The target is a bacterial polysaccharide biosynthesis protein, possibly one domain of it: MNTMGATKLLSEKLFHQANHHVQNRGTVFCSVRFGNVLGSRGSVIPILFEQMMDGGPLTITDKNMTRFFMSIDDAAMLTLQSAAITKGGETFIFKMESLRLEELLHGFEEYATRHGLPRPAAVEVGKRPGEKLHEELTSPHETESLYEWGNLYAVLPDPAKHPEFRKVNLPRYQSDQAPLITTDTVVKIIERLHEEKKA
The binder is a 78-residue minibinder, which started as: DDDDDEIAVYAVDDDDDDVIEIMVFAKNKGKLKELLDPKTGRLKLRVKSDDDSVIFEVDDKEYELELEDGGLVITRID

In silico complex, binder last:
């Protein structure tokens, strides 16, 4: 834990020093930040799918928990978008949808119905100590410099370089504030991921 | 080619609080800028995923973006 904190601080120092150094050579850099991706980690959906196929209950932490949803496609687009926009030193944060774990359960139930499978039971096992109900993508220090443009939030060290961005008063960017994915969308995600695992 | 966009991506190894942060380095990004919608800031780009990687195309050149240890790596495909 302290090692991870020190690694992040070192990266911020290198980020600042590299930005100064590389701007003299025409290269600039920025940071891109995104949330935990339940589906793209693959662990939750394959685990729940296996539980369903084994006839056992689906186990989740807490049905009210939300998490930002992001695919690799989204991460690629955000990264390229940020590269195109950067003038050095920014942190770009993608405006994302989120998934409520209750909707994940409903998605598996609907998937089972559509594919002639028994409806699964569900069990909430509770959050572990320190586990957050919702994700946060900003820190308190960043909210004073937070801006938005289209699908992006940004921490801008020099807002004058980015006239398209407008300052926003958002004390925190949290996954329960994002648009929530519907059950039908969850079913489509499950179907897509199942097909991708078969290929 | 000196007029090719050059992008390098490094993972910031910080897995706490389910937040992933990557560093993006960009040089000679004029071609990517031409793909930006000036109103929305979105890129007009085709992206196609393959397992744990993504293939995308800029000016007939293909690039691969891979997820490694919670970060993203972009490399140019031959």
């Amino acid at each position: 834990m302290n090692t991870m904190g020190a690694t992040k601080l070192l990266s911020e120092k290198l980020f600042h020093q590299a930005n100064h150094h590389v701007q003299n050579r025409g290269t600039v850099f920025c940071s891109v930040r995104f949330g935990n991706v339940l589906g793209s980690r693959g662990s939750v959906i394959p685990i729940l799918f296996e539980q369903m196929m084994d006839g056992g209950p689906l186990t989740i932490t807490d049905k009210n928990m939300t998490r930002f949803f992001m695919s690799i496609d989204d991460a690629a687009m955000l990264t390229l978008q940020s590269a195109a926009i950067t003038k050095g030193g920014e942190t770009f944060i993608f405006k994302m949808e989120s998934l409520r774990l209750e909707e994940l359960l409903h998605g598996f139930e609907e998937y089972a119905t559509r594919h002639g499978l028994p409806r699964p039971a569900a069990v909430e096992v509770g959050k572990r100590p320190g586990e957050k109900l919702h994700e946060e993508l900003t820190s308190p220090h960043e909210t004073e410099s937070l801006y938005e443009w289209g699908n992006l939030y940004a921490v801008l060290p020099d807002p004058a370089k980015h006239p398209e961005f407008r300052k926003v008063n958002l004390p925190r960017y949290q996954s329960d504030q994002a648009p929530l994915i519907t059950t039908d969308t969850v079913v489509k995600i499950i179907e897509r991921l199942h097909e991708e695992k078969k290929a | 080619d000196d007029d090719d966009d050059e992008i390098a991506v490094y993972a910031v190894d910080d897995d706490d609080d389910d937040v992933i942060e990557i560093m993006v380095f960009a040089k000679n990004k004029g071609k990517l800028k031409e793909l930006l919608d000036p109103k929305t800031g979105r890129l007009k780009l085709r992206v196609k995923s393959d397992d744990d990687s993504v293939i995308f195309e800029v000016d007939d050149k293909e690039y691969e973006l891979e997820l490694e240890d919670g970060g993203l790596v972009i490399t140019r495909i031959d």

The binder sat against one face of the target, made of the helix from about Ala6 to Asn24, the strand from Thr27 to Phe34, the helix from Ile72 to Ile85, and a short helix around Ile189 to Glu196. The binder's second strand, residues 20 to 26, ran along the target's strand and paired with it backbone to backbone. Much of the surface there was greasy, with charged residues such as Arg33, Arg67, Glu135 and Glu196 around it. Structures and rankings alike are computed, not measured: a mutant ranks better or worse according to how a structure prediction model rated its interface. Each mutant was built on the working design, meaning the best-ranked version up to that point.

The first mutant combined Val24→Ile, Leu36→Trp and Phe56→Trp. In the starting design, Val24 paired with the target's Cys30 through its backbone and touched Ala83, Leu36 lay on Ala84 and Ile85, and Phe56 covered Leu80. The mutant ranked worse, and the working design stayed as it was. The model settled on no reliable arrangement, so there were no new contacts to read. The added bulk may have been too much for a surface already filled, though the three edits can't be separated.

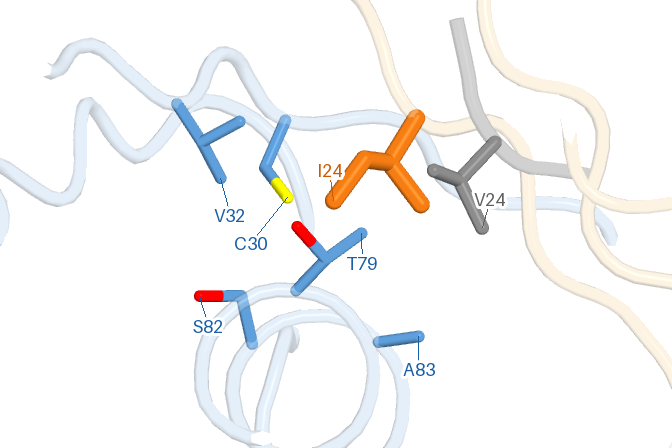
Val24→Ile beside the target's Cys30, Val32 and Ala83, with the old side chain in gray, the new one in orange and target residues in blue. Only one of the repeated predictions is pictured each time, with dashes for its possible hydrogen bonds; some don't hold up in repeat predictions, and the text doesn't count them.

Next came Lys27→Ile, Thr40→Tyr and Arg42→Ser. Lys27 rested on the target's Thr27, Thr40 only grazed Trp149, Gly150 and Asn151, and Arg42 lay against Asn151. This mutant ranked far worse and was dropped. Again the predicted complex was too uncertain to interpret, and nothing shows which edit did the harm.

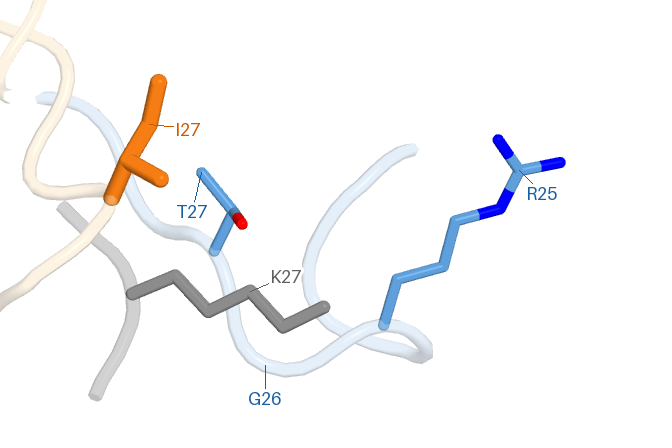
Lys27→Ile near the target's Arg25, Gly26 and Thr27.

Another mutant carried Val24→Ala, Phe25→Leu and Phe56→His. Val24 and Phe56 held the contacts already described, while Phe25 sat on the target's Phe29. It ranked far worse, so none of the edits was kept. No dependable pose emerged. All three edits cut down greasy or aromatic surface, which probably weakened the predicted packing.

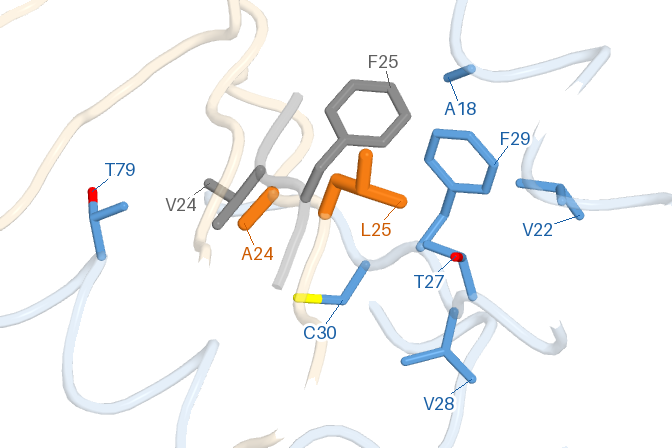
Val24→Ala and Phe25→Leu, with the target's Phe29, Cys30 and Thr79 among the residues drawn.

Lys31→Ser and Leu45→Ile were tried together. Lys31, on the binder's helix, had no lasting contact with the target, and Leu45 packed against Met77. The mutant ranked about the same, and the working design was left unchanged. Ser31 still touched nothing and Ile45 still covered Met77, as might be expected when one greasy side chain replaces another of equal size.

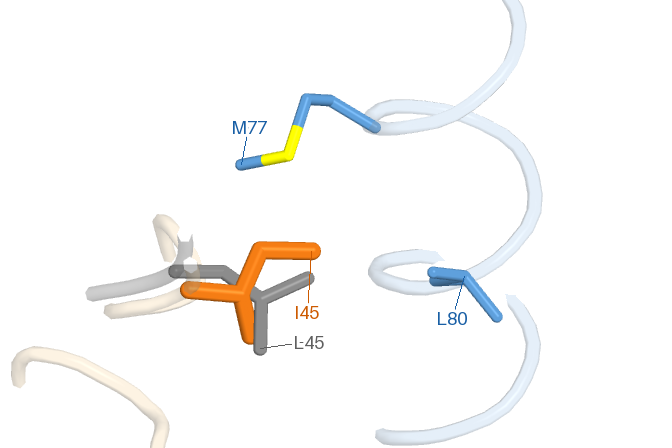
Leu45→Ile beside the target's Met77 and Leu80.

The next pair, Ile20→His and Ile22→Ala, fell on the pairing strand. Ile20 paired with Phe34 through its backbone and also packed on it; Ile22 paired with Val32 and touched Val32, Phe34 and Thr79. This mutant ranked better, and both edits were carried forward. His20 kept the pairing and the Phe34 contact, while Ala22 kept only its pairing. Tyr10 now reached the target's Leu14, but Glu21 and Lys29 each lost a hydrogen bond. On balance, the contacts don't account for the gain.

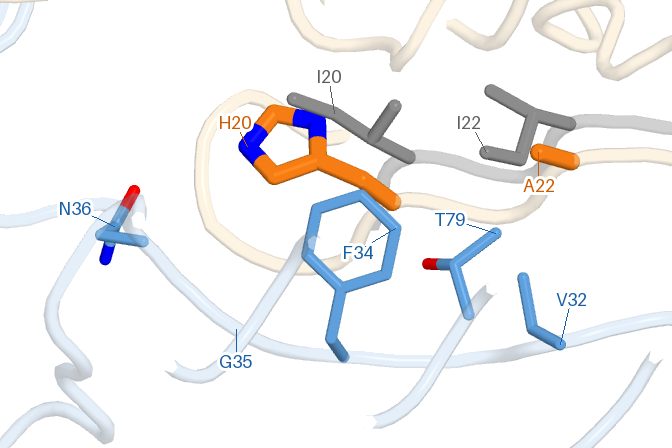
Ile20→His and Ile22→Ala along the target's Val32, Phe34 and Thr79.

Leu32→His was then combined with Glu68→Asp. Leu32, on the binder's helix, lay on the target's Ala84, and Glu68 had no steady partner. The mutant ranked far worse, and the working design stood. The model gave no trustworthy pose. Putting a polar ring against a greasy patch is a plausible cause, but Glu68→Asp was present too.

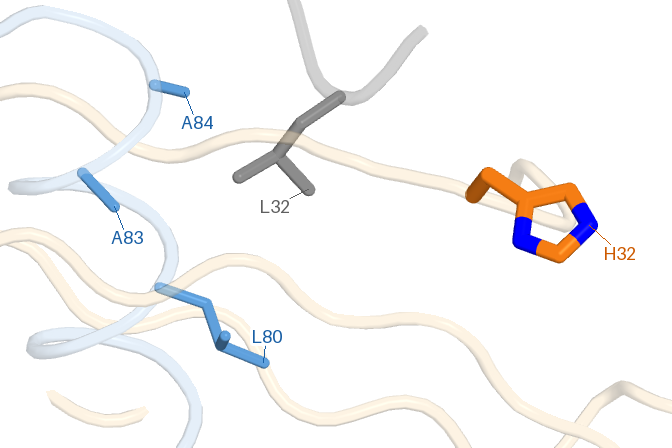
Leu32→His laid onto the earlier design's pose, near the target's Leu80, Ala83 and Ala84.

Tyr10→Phe and Asp17→Ser followed. Tyr10 packed on the target's Leu10 and Leu14, and Asp17 just brushed Asn36. The mutant ranked about the same, so neither edit was adopted. Phe10 and Ser17 both ended up without steady contacts, and Asp18 lost its hydrogen bond to Asn36. That so little changed in the ranking suggests these contacts counted for little in the prediction.

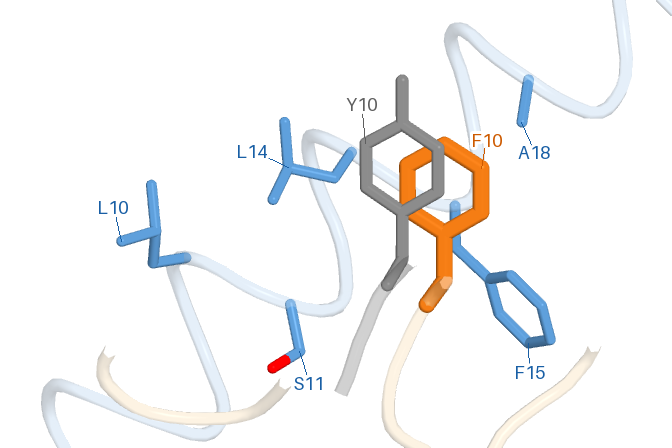
Tyr10→Phe facing the target's Leu10 and Leu14.

Tyr10 changed again in the next mutant, Tyr10→Glu with Asp51→Leu. Asp51, in a loop, pressed against the target's Glu196, a residue of the same negative charge. The mutant ranked far better, and both edits joined the working design. Glu10 made no steady contact, but Leu51 now packed on Gly39, Ile189, Arg192, Leu193 and Glu196, and its backbone hydrogen-bonded to Glu196. Swapping a repelled charge for a greasy side chain probably helped, although the pair was never split.

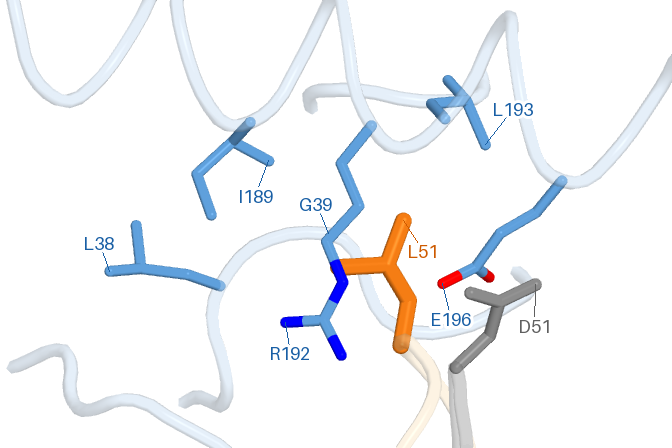
Asp51→Leu among the target's Ile189, Arg192, Leu193 and Glu196.

His20→Leu and Ala22→Ile put greasy side chains back on the pairing strand. In the working design, His20 paired with and packed on Phe34, and Ala22 only paired with Val32. The mutant ranked worse and was set aside. Both backbone pairings survived, Leu20 still covered Phe34, and Ile22 gained contact with it. Losses lay elsewhere, including Asp18's hydrogen bond to Asn36 and Leu32's packing on Ala83. The contacts at the edited positions leave the drop unexplained.

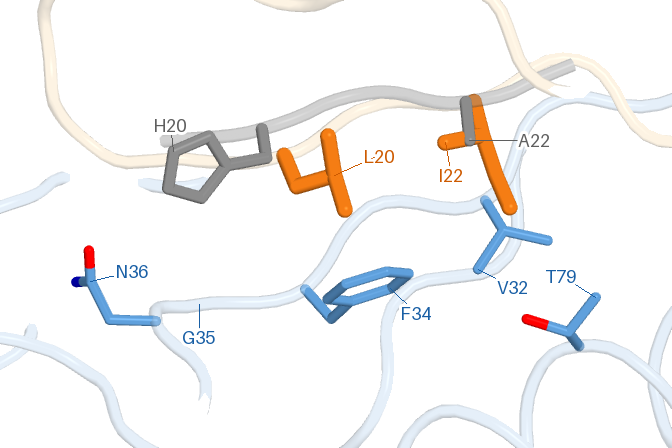
His20→Leu and Ala22→Ile beside the target's Val32, Phe34 and Thr79.

Three edits came next: Asp37→Leu, Asp50→Arg and Leu51→Glu. Asp37 hardly met Trp149, Asp50 lay against the like-charged Glu196, and Leu51 held the broad contacts described above. The mutant ranked far worse, leaving the working design intact. No confident complex was predicted. Glu51 would have brought a negative charge back beside Glu196, a likely part of the problem, though the other two edits may have contributed.

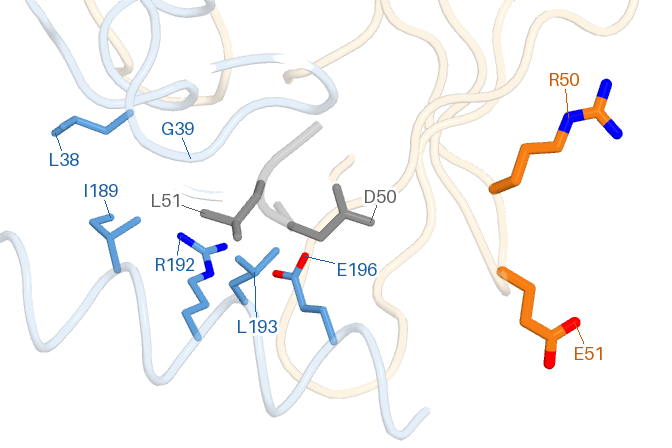
Asp50→Arg and Leu51→Glu laid onto the earlier design's pose, near the target's Arg192 and Glu196.

Ala8→Glu, Arg42→Lys and Asp50→Asn were tested together. Neither Ala8 nor Arg42 had a steady contact at this stage, while Asp50 still faced Glu196. The mutant ranked better, and all three edits were kept. Glu8 and Lys42 made only faint contacts, with His21 and Asn151, and Asn50 lightly touched Ile72, Arg192 and Glu196. Removing a negative charge beside Glu196 may have eased repulsion, but the shares of the three edits are unknown.

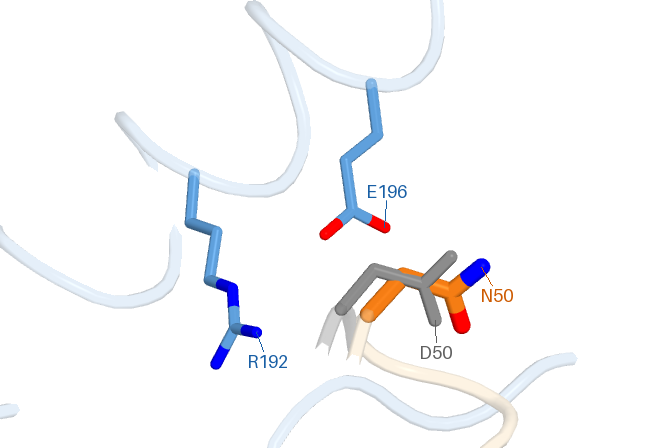
Asp50→Asn beside the target's Arg192 and Glu196.

Lys29→Arg was paired with Leu43→Phe. Lys29 packed on Ala84 and hydrogen-bonded to the backbone of Thr86, and Leu43 packed on Met77 and Leu80. The mutant ranked worse and was not carried on. Arg29 kept the hydrogen bond but packed on Thr86 instead of Ala84, and Phe43 added Gln81 to its contacts. The edited residues thus stayed engaged. Leu32 and Leu67 lost packing on Ala83 and Ile72, which may have mattered more.

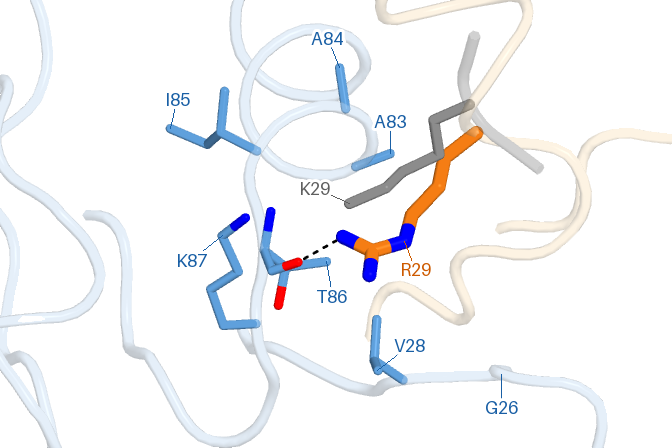
Lys29→Arg near the target's Ala84 and Thr86.

The next mutant joined Met23→Ile to Lys29→Glu. Met23 lay on the target's Leu14 and Phe29, and Lys29 had the contacts just given. It ranked better, and both edits entered the working design. Ile23 packed on Leu10, Lys13 and Leu14, while Glu29 touched nothing steadily. Ile23's greasy contacts with the helix are a reasonable source of the gain; the loss of Lys29's contacts evidently did not outweigh it.

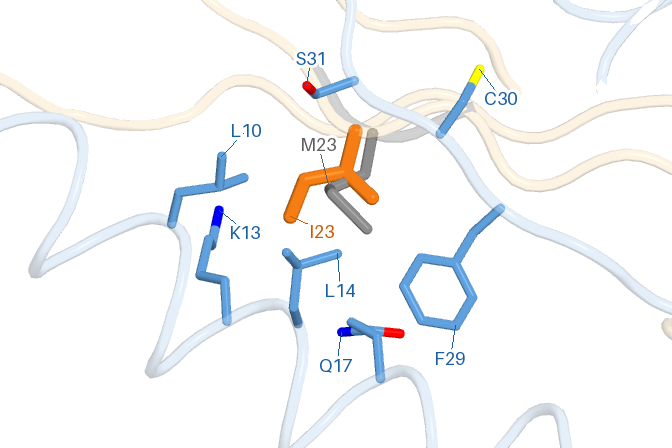
Met23→Ile against the target's Leu10, Lys13, Leu14 and Phe29.

Asp13→Met and Phe25→Thr came as a pair. Asp13 barely met the target's Leu9, whereas Phe25 packed on Gln17, His21 and Phe29. The mutant ranked far worse and was rejected. Met13 found a new contact on Phe34, but Thr25 reached only Phe29. Losing the large aromatic side chain is the likelier cause, though Asp18 also lost its hydrogen bond to Asn36.

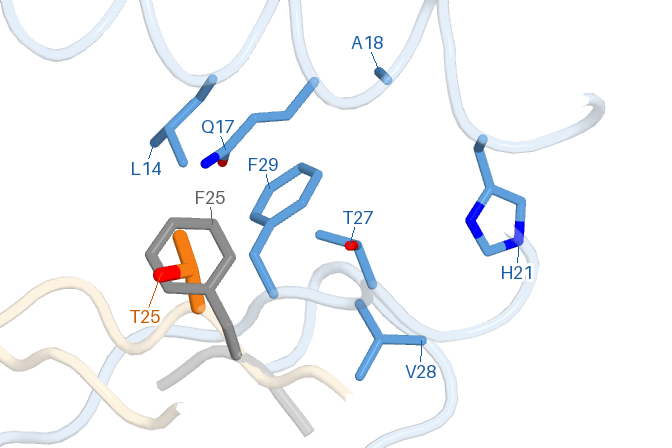
Phe25→Thr facing the target's Gln17, His21 and Phe29.

Phe25→Gln then appeared with Leu51→Asn, changing two residues whose wide greasy contacts have been described. This mutant also ranked far worse, and the working design held. The whole pose shifted. Gln25 touched Thr27 and Phe29; Asn51 kept Arg192 and Glu196, even adding a side-chain hydrogen bond to Glu196, but lost Gly39, Ile189 and Leu193. Polar groups probably made poor substitutes for greasy ones here.

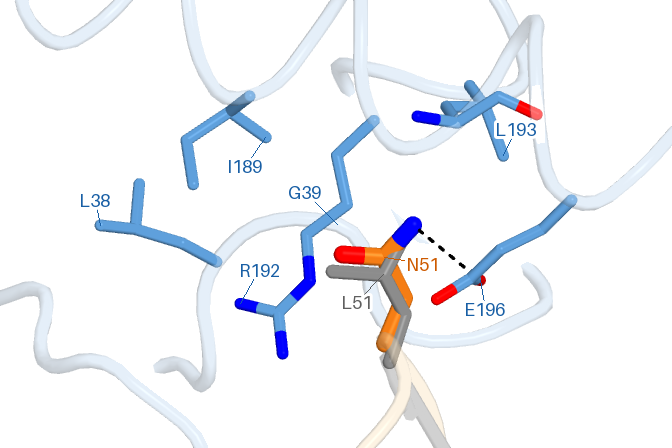
Leu51→Asn among the target's Gly39, Ile189, Arg192, Leu193 and Glu196.

The last mutant combined Asn50→Gln and Val54→Thr. Asn50 packed on Glu196, and Val54 covered Ile72 and Ala76. It ranked far worse, so the working design did not change. Gln50 and Thr54 made only weak contacts, and the hydrogen bonds from Ser49 to Arg192 and from Asp52 to the backbone of Arg41 disappeared. Thr54's greater polarity may have loosened the packing, but Gln50 could equally be to blame.

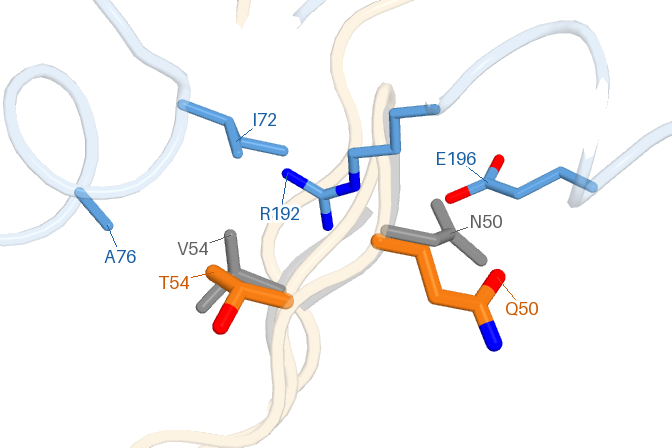
Asn50→Gln and Val54→Thr near the target's Ile72, Ala76, Arg192 and Glu196.

The best-ranked design was therefore the one that took in Met23→Ile and Lys29→Glu. It also carried Ala8→Glu, Tyr10→Glu, Ile20→His, Ile22→Ala, Arg42→Lys, Asp50→Asn and Asp51→Leu, and it ranked far better than the start: DDDDDEIEVEAVDDDDDDVHEAIVFAKNEGKLKELLDPKTGKLKLRVKSNLDSVIFEVDDKEYELELEDGGLVITRID

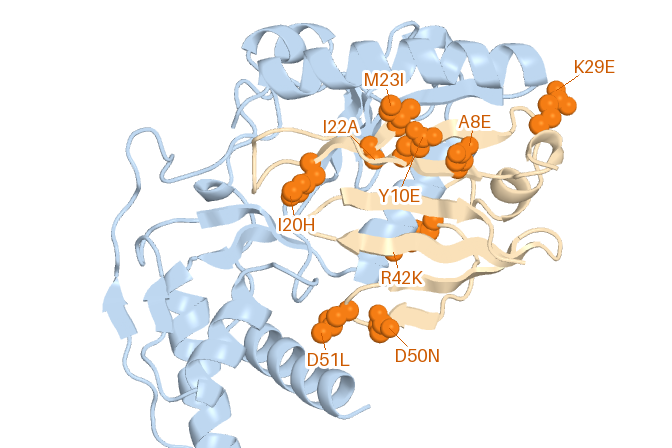
The whole final complex, with the target in pale blue, the binder in pale orange and the side chains that differ from the start as orange spheres.

What the predictions favor on this target is a pairing strand with a greasy patch on either side. Binder residues 20, 22, 24 and 26 pair with the target's Phe34, Val32, Cys30 and Val28. Along that strand, position 25 favors Phe, since Leu, Thr and Gln all came with far worse rankings, and position 24 favors Val over Ile or Ala, though every one of those mutants carried other edits. Positions 20 and 22 did better as His and Ala than as two greasy residues, for reasons the contacts don't show. Ile suits position 23, against the target's first helix.

Position 51 wants a greasy side chain: Leu arrived with a large gain, while Glu and Asn came with large losses. Next to it, position 50 favors Asn; Asp sits near Glu196's like charge, and Arg and Gln both appeared in far worse mutants. Leu32, Leu36, Val54 and Phe56 cover the helix from Ile72 to Ile85 and are best left alone, as every mutant that changed them ranked worse or far worse. Positions 10 and 45 tolerated change more readily. The things to avoid are negative charge facing Glu196, polar side chains in the greasy patches, and extra bulk where the packing is already full. Because edits were always made in groups, each of these lessons is a lead to test singly, not a settled rule.